Scientist: What is the target?

Colleague: A two-component response regulator from Erythrobacteraceae, possibly just one domain of it. The site is a helix near its N-terminus, with both hydrophobic and acidic side chains, plus a neighbouring loop.

Scientist: Here is the target sequence: MKPRILLLEDEPLILMDLELSAEDLGCEPVLATRVDDALDVLEKDHDIAVAVLDFTLPENCNCIPVARELERRAVPYLLHSGDLDRLREAIRSLDAPIIPKPANGRTVIERAIGLIQREPQPT

And here is the starting binder, an 84-residue minibinder: SKDARKVFGAMTGDQRAKMIRLLRENADKIVNTPDENFDLEIVQLAARIFAEVGIPPPLDLARAMLKFARKVFREKRAAKRAAQ

The two are predicted to dock like this:
Amino acid sequence: MKPRILLLEDEPLILMDLELSAEDLGCEPVLATRVDDALDVLEKDHDIAVAVLDFTLPENCNCIPVARELERRAVPYLLHSGDLDRLREAIRSLDAPIIPKPANGRTVIERAIGLIQREPQPT
Amino acid sequence: SKDARKVFGAMTGDQRAKMIRLLRENADKIVNTPDENFDLEIVQLAARIFAEVGIPPPLDLARAMLKFARKVFREKRAAKRAAQ
Repeated sequence: MKPRILLLEDEPLILMDLELSAEDLGCEPVLATRVDDALDVLEKDHDIAVAVLDFTLPENCNCIPVARELERRAVPYLLHSGDLDRLREAIRSLDAPIIPKPANGRTVIERAIGLIQREPQPT
Repeated sequence: SKDARKVFGAMTGDQRAKMIRLLRENADKIVNTPDENFDLEIVQLAARIFAEVGIPPPLDLARAMLKFARKVFREKRAAKRAAQ
């Protein structure tokens, strides 16, 4: 019943702020700190309703592989990123809302919830 | 509290002293910040504390710190309002 929200973030305090905000707003958070962890979640969990992706991850990794998998599955996502000027070309390839860092977790989760869409059920 | 025990238990006496100093130095700012900025100020203070004490927190410690600091400053905020 609770929407499942994938949170991809490597900074522990930011991730926990997002987790606590998601719980307060009635979501079930699913946590990942690395690209591989997020891809593993998506492979195993088909009920992810929306994702929040930190664009910049450790060791010059970025969230693009996760974003492409979300797009393939038609799962909405947003980017929560710093240093947007440096990353603008890579980010331009993605068609997703961007919330610059810093932002409070509640604002980020509220925006993510707003991306969840319901399609009419055929009768 | 359970969260306070986890935070303090992860630290030496010198690290606790640094944390207590940072909590005191930032108390007026956080107690007086608008409600919509409160949680972000707590995240930023927690980040400074862990950086100054030299602990990269695992997730359970990070969670405990946020819950601990939110409680401390919510209580201080409530006490200030009652005194006014």

What kind of evidence do we have?

Colleague: Every structure and outcome here is computed, and no binding has been measured. Each variant is made from the best design so far, the template, and compared with it.

Scientist: Is the binder's N37K variant a weaker or stronger partner for the target?

Colleague: Far weaker, the prediction says. N37, in binder helix 3, has no lasting contact with the target, yet with lysine there the complex cannot be placed reliably. The contacts don't explain why.

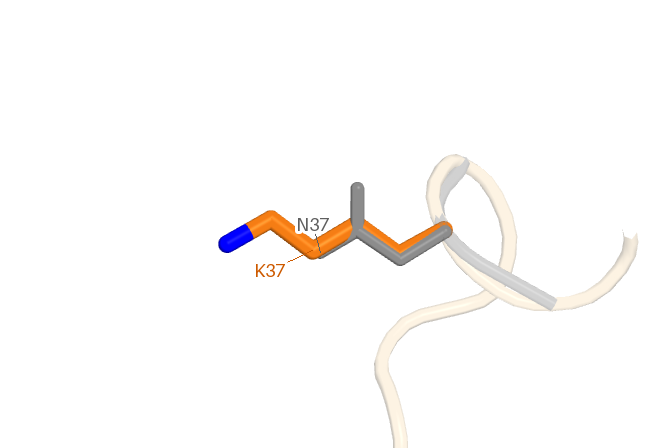
N37K laid onto the template's pose, with the old side chain gray and the new one orange; target residues, blue in close-ups, are too distant to appear. Dashes in these pictures mark polar contacts in a single prediction; the text goes by what most predictions agree on, which may be fewer bonds.

Scientist: If V43T went into the binder, would the complex be more or less stable?

Colleague: About equally stable, as modelled. V43, in helix 3, rests against the target's D17, while threonine leans on the target's L13 instead. The binder's A47 and P57 pick up the target's L13 and P12 respectively, and its D39 no longer sits close to the like-charged D17. Threonine is about the size of valine, which may be why it is tolerated. The template keeps V43.

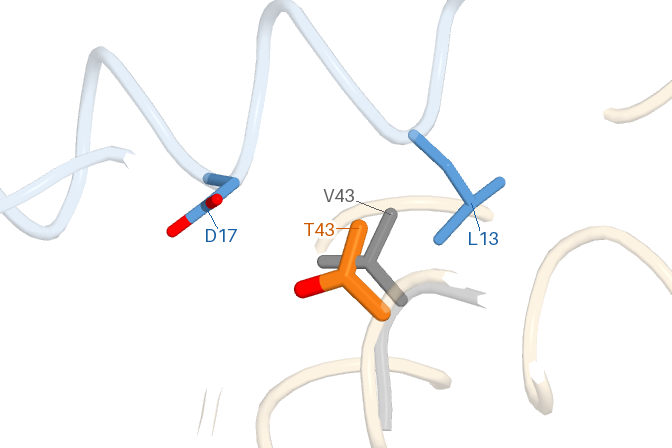
V43T with the target's L13 and D17.

Scientist: Do F50Q and K67F together make this binder stickier?

Colleague: No, they are predicted to make it less sticky. F50, in helix 3, lies against the target's L13, and K67, in helix 4, against its L20. Neither replacement holds a contact, and the binder sits differently. Polar glutamine is probably a poor partner for leucine, but either edit could be responsible.

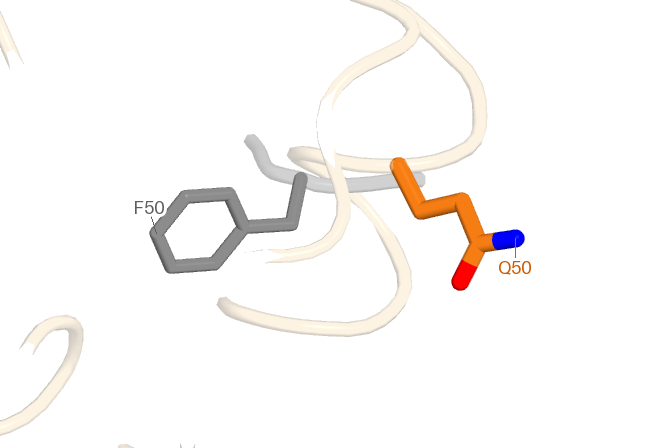
F50Q, with the old binder laid onto the new pose and no target residue close enough to draw.

Scientist: Which direction does binding move with L66M?

Colleague: Steeply downward in the prediction. L66, in helix 4, nestles among the target's L13, M16, D17 and L20, and methionine leaves no dependable arrangement of the complex. Both side chains are hydrophobic, so I infer that leucine's compact, branched shape matters here.

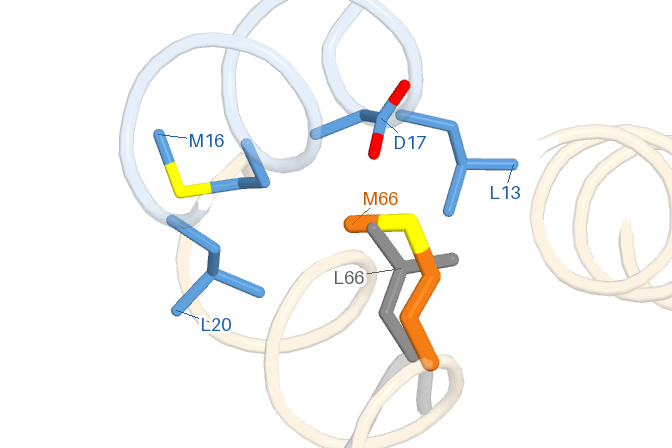
L66M laid onto the template's pose, with the target's L13, M16, D17 and L20.

Scientist: Characterise the binding outcome of V43R.

Colleague: Predicted binding is severely impaired. Since valine touches the target's D17, arginine might seem to offer a salt bridge, but no convincing complex emerges. With threonine tolerated and arginine not, this helix 3 position may only have room for a small side chain.

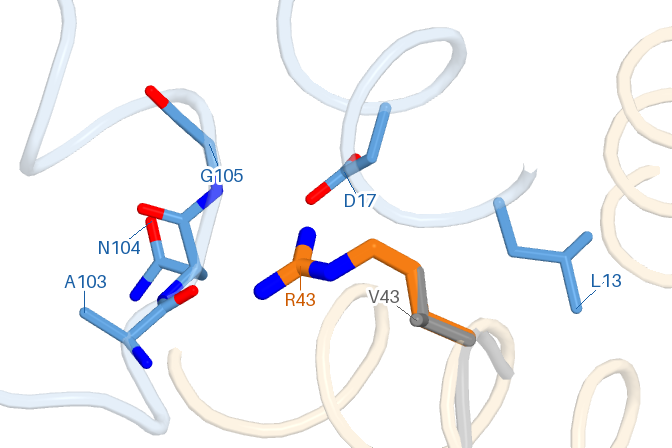
V43R laid onto the template's pose, with the target's L13, D17, A103, N104 and G105.

Scientist: What happens to binding if we go with M65F?

Colleague: It is predicted to improve. Neither methionine nor phenylalanine at this helix 4 position keeps in contact with the target, but the binder's A62 now reaches the target's M16. The ring may steady the helix within the binder, an indirect effect that I can only infer. M65F joins the template.

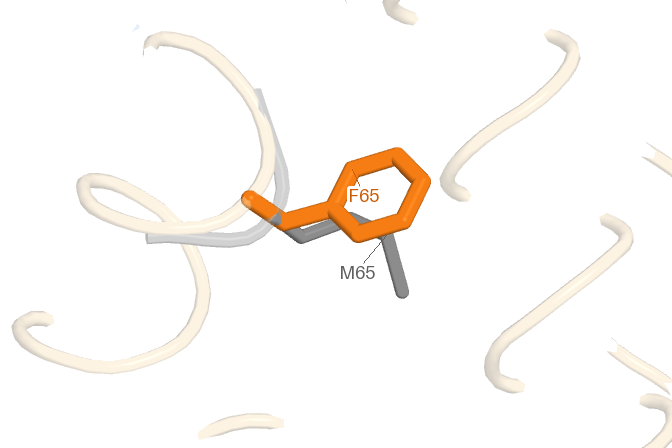
M65F, with no target residue close enough to draw.

Scientist: On this new template, is the N37K variant a weaker or stronger partner?

Colleague: Far weaker again, by the prediction. N37 now grazes N104 in the target's loop, and with lysine the binder's placement becomes uncertain. So faint a contact hardly explains it, especially as the same edit fares badly without that contact.

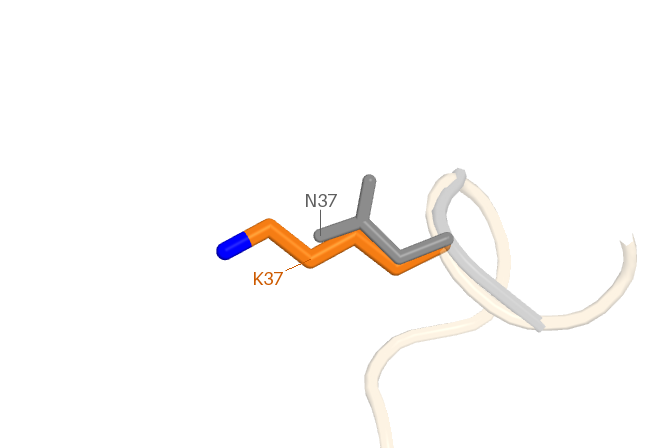
N37K laid onto the pose of the M65F template, with no target residue close enough to draw.

Scientist: With A47W, would the complex be more or less stable?

Colleague: Less stable, as computed. A47, in helix 3, only brushes the target's L13. Tryptophan presses against L13 and E11 and forms a hydrogen bond to E11, so added contact need not mean a better design. Its bulk may disturb the surrounding fit, though the contacts don't show that. Alanine stays.

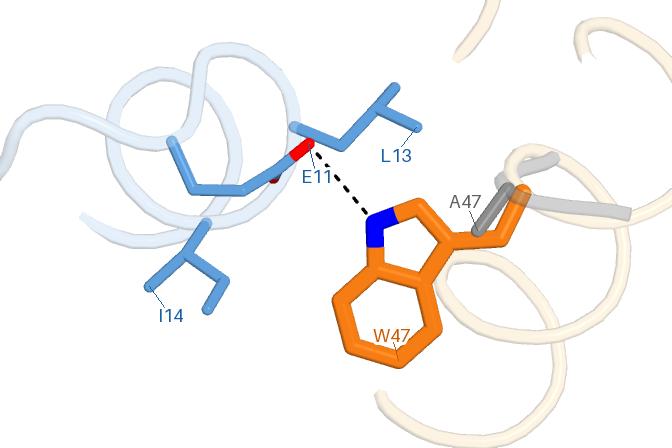
A47W with the target's E11, L13 and I14.

Scientist: Does R63I make the binder stickier?

Colleague: No, it is expected to be much less sticky. In the template, R63 of helix 4 lies across the target's M16 and L20 and forms salt bridges with its E19 and E23. Isoleucine gives no trustworthy complex. It is hydrophobic, but presumably lacks the reach and charged tip that let arginine serve both kinds of neighbour.

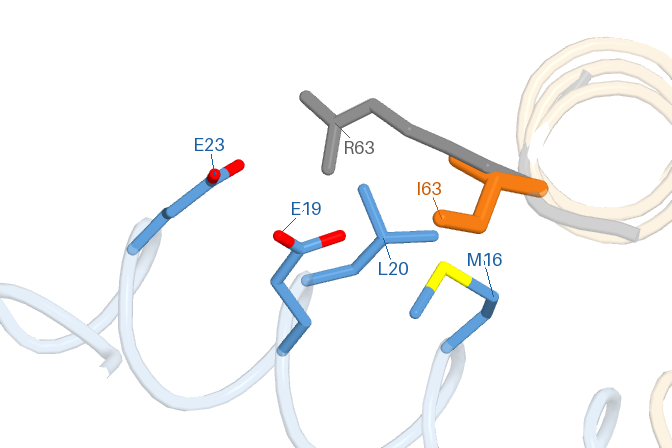
R63I laid onto the template's pose, with the target's M16, E19, L20 and E23.

Scientist: Which way does binding move with R63K?

Colleague: Sharply downward, as modelled, again without a reliable placement. Lysine keeps the positive charge, so charge alone seems insufficient. Arginine's longer reach and flat guanidinium group, which can donate several hydrogen bonds, may be what suits the target's glutamates beside M16.

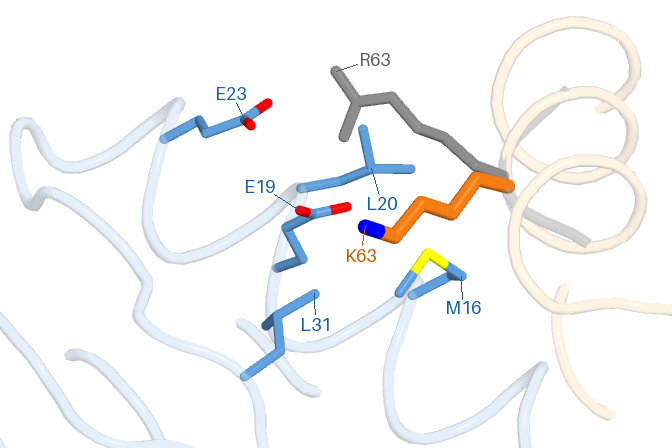
R63K laid onto the template's pose, with target residues including M16, E19, L20 and E23.

Scientist: How would you characterise the outcome of R70W?

Colleague: Badly impaired binding, in the prediction. R70, further along helix 4, forms a salt bridge with the target's D17 and leans on its L20. Tryptophan maintains neither contact, and the binder adopts another pose. A neutral ring cannot pair with aspartate as arginine does, which is a likely reason.

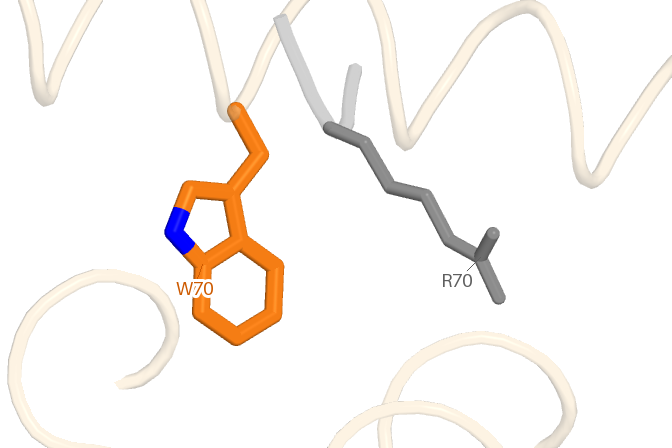
R70W, with the old binder laid onto the new pose and no target residue close enough to draw.

Scientist: What happens if we go with L66F?

Colleague: Predicted binding gets much weaker. Leucine's fit among the target's L13, M16, D17 and L20 gives way to a complex with no clear geometry. Flexible methionine and rigid phenylalanine both fare badly, which points to a need for leucine's shape as well as its hydrophobicity.

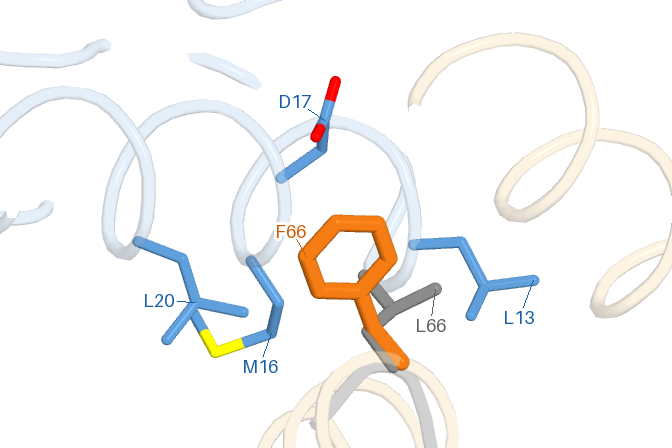
L66F laid onto the template's pose, with the target's L13, M16, D17 and L20.

Scientist: Is the R70H variant a weaker or stronger partner?

Colleague: Much weaker, it appears from the prediction. Histidine loses both the salt bridge to the target's D17 and the contact with its L20. It is shorter than arginine and mostly uncharged at neutral pH. As with tryptophan, the missing feature seems to be a positive charge on a long, flexible arm.

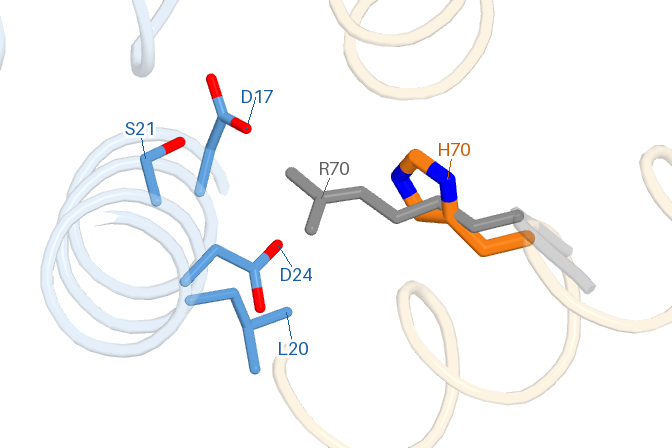
R70H with the target's D17, L20, S21 and D24.

Scientist: If P58T went in, would the complex be more or less stable?

Colleague: More stable, as modelled. P58, in the binder's loop just before helix 4, has no persistent target contact, while threonine lightly touches the target's P12. Meanwhile the binder's R63 loses its salt bridge to E23, and its L66 loses touch with L20, so the contacts don't account for the gain. Threonine often caps the start of a helix and might do so here. P58T is carried forward.

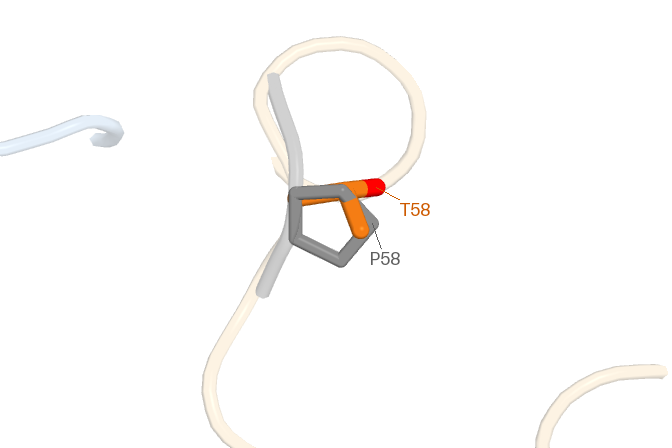
P58T, with no target residue close enough to draw.

Scientist: Do P56K and K71E together make the binder stickier?

Colleague: Yes, stickier by prediction. Position 56 is in the same binder loop and position 71 is in helix 4, and neither engages the target consistently before or after. The benefit may come through the binder's own shape or charge distribution, but the contacts are silent and neither edit can be credited alone. Both enter the template.

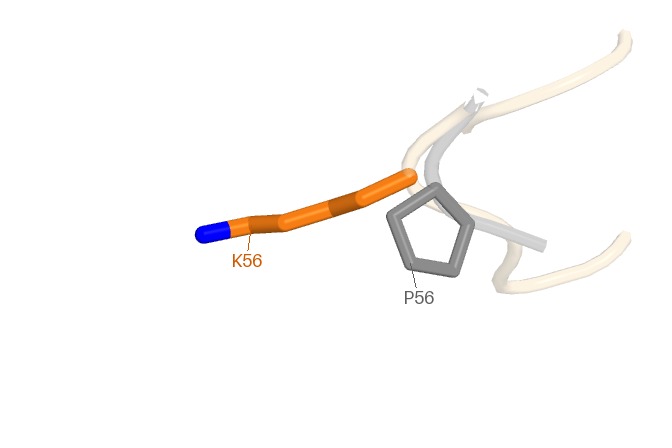
P56K, with no target residue close enough to draw.

Scientist: Which direction does binding take with F50M?

Colleague: Far downward, as computed. Phenylalanine sits firmly against the target's L13, whereas methionine only skims it. Glutamine, in the earlier paired variant, also fails to hold L13. This suggests that a broad ring covers that leucine better than a slender, flexible chain does.

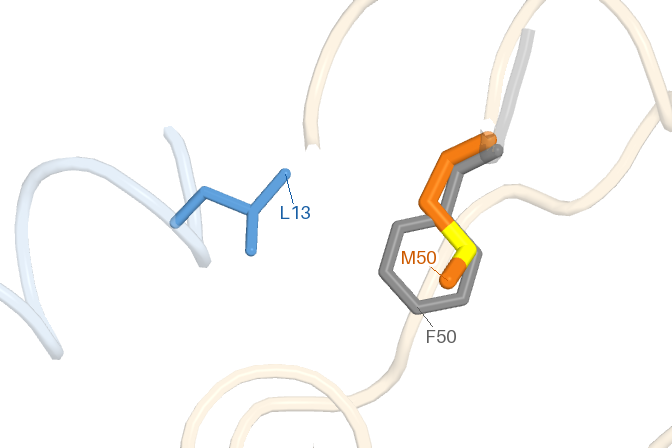
F50M with the target's L13.

Scientist: Characterise the outcome of R63N.

Colleague: Predicted binding is heavily impaired. In the present template, R63 rests on the target's M16 and pairs with its E19. With short, neutral asparagine, the binder cannot be positioned with any certainty. Taken with isoleucine and lysine, this suggests that the position needs arginine's particular combination of length, charge and shape.

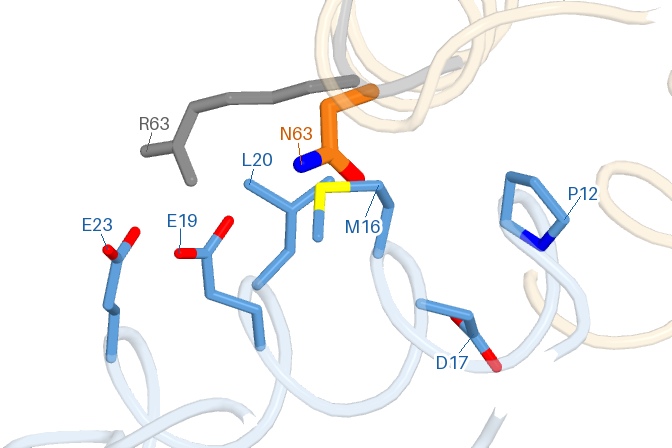
R63N laid onto the template's pose, with target residues including M16, E19, L20 and E23.

Scientist: What happens to binding with L59M and L66K?

Colleague: It is predicted to get far weaker, and no dependable complex forms. In the template, L59, early in helix 4, covers the target's P12, L15 and M16, while L66 meets its L13, M16 and D17. Lysine would put a charge into a largely hydrophobic patch, albeit near D17. The other edits at position 66 make L66K a plausible cause, but L59M is never tested alone.

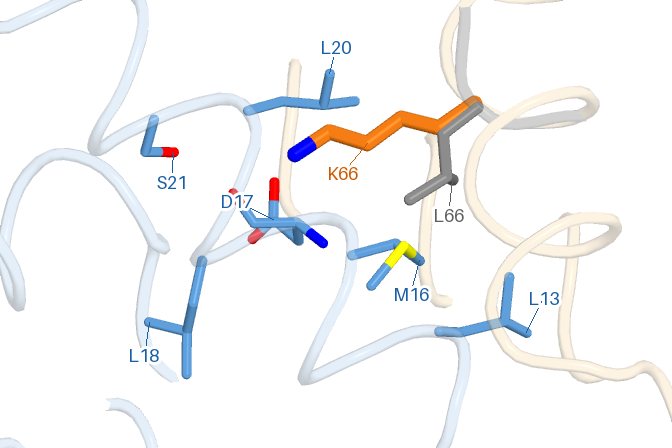
L66K laid onto the template's pose, with target residues including L13, M16, D17 and L20.

Scientist: Which design is best overall?

Colleague: The template carrying P56K, P58T, M65F and K71E. It is predicted to bind far better than the start, with a confidently modelled interface. Its sequence is: SKDARKVFGAMTGDQRAKMIRLLRENADKIVNTPDENFDLEIVQLAARIFAEVGIKPTLDLARAFLKFAREVFREKRAAKRAAQ

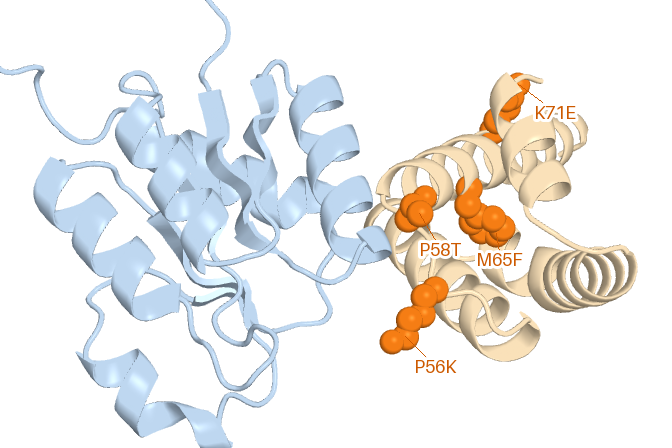
The final complex, with the target pale blue, the binder pale orange and the side chains that differ from the start as orange spheres.

Scientist: So what does this target want from a binder?

Colleague: The predictions favor close hydrophobic cover for the target's P12, L13, L15 and M16, with arginines reaching the acidic residues alongside. On binder helix 4, that means leucine at 66, against L13, M16 and D17, accompanied by L59 and A62. They favor arginine at 63, lying on M16 and pairing with E19, and at 70, lying on L20 and pairing with D17 and, in the final design, D24. The binder's K67 also rests on L20.

On helix 3, they favor phenylalanine at 50 against the target's L13, a small valine or threonine at 43, and alanine over tryptophan at 47. The binder's A46 also meets L13, its L40 contacts the target's P102 and A103, and its E36 makes a backbone hydrogen bond to N104, though no edit tests those positions.

The predictions argue against lysine at 37, bulk at 43 or 47, and even conservative swaps such as L66M, R63K and F50M. The computed gains all come from positions with little or no target contact, so they favor keeping the central contact residues and refining the helix and loop around them.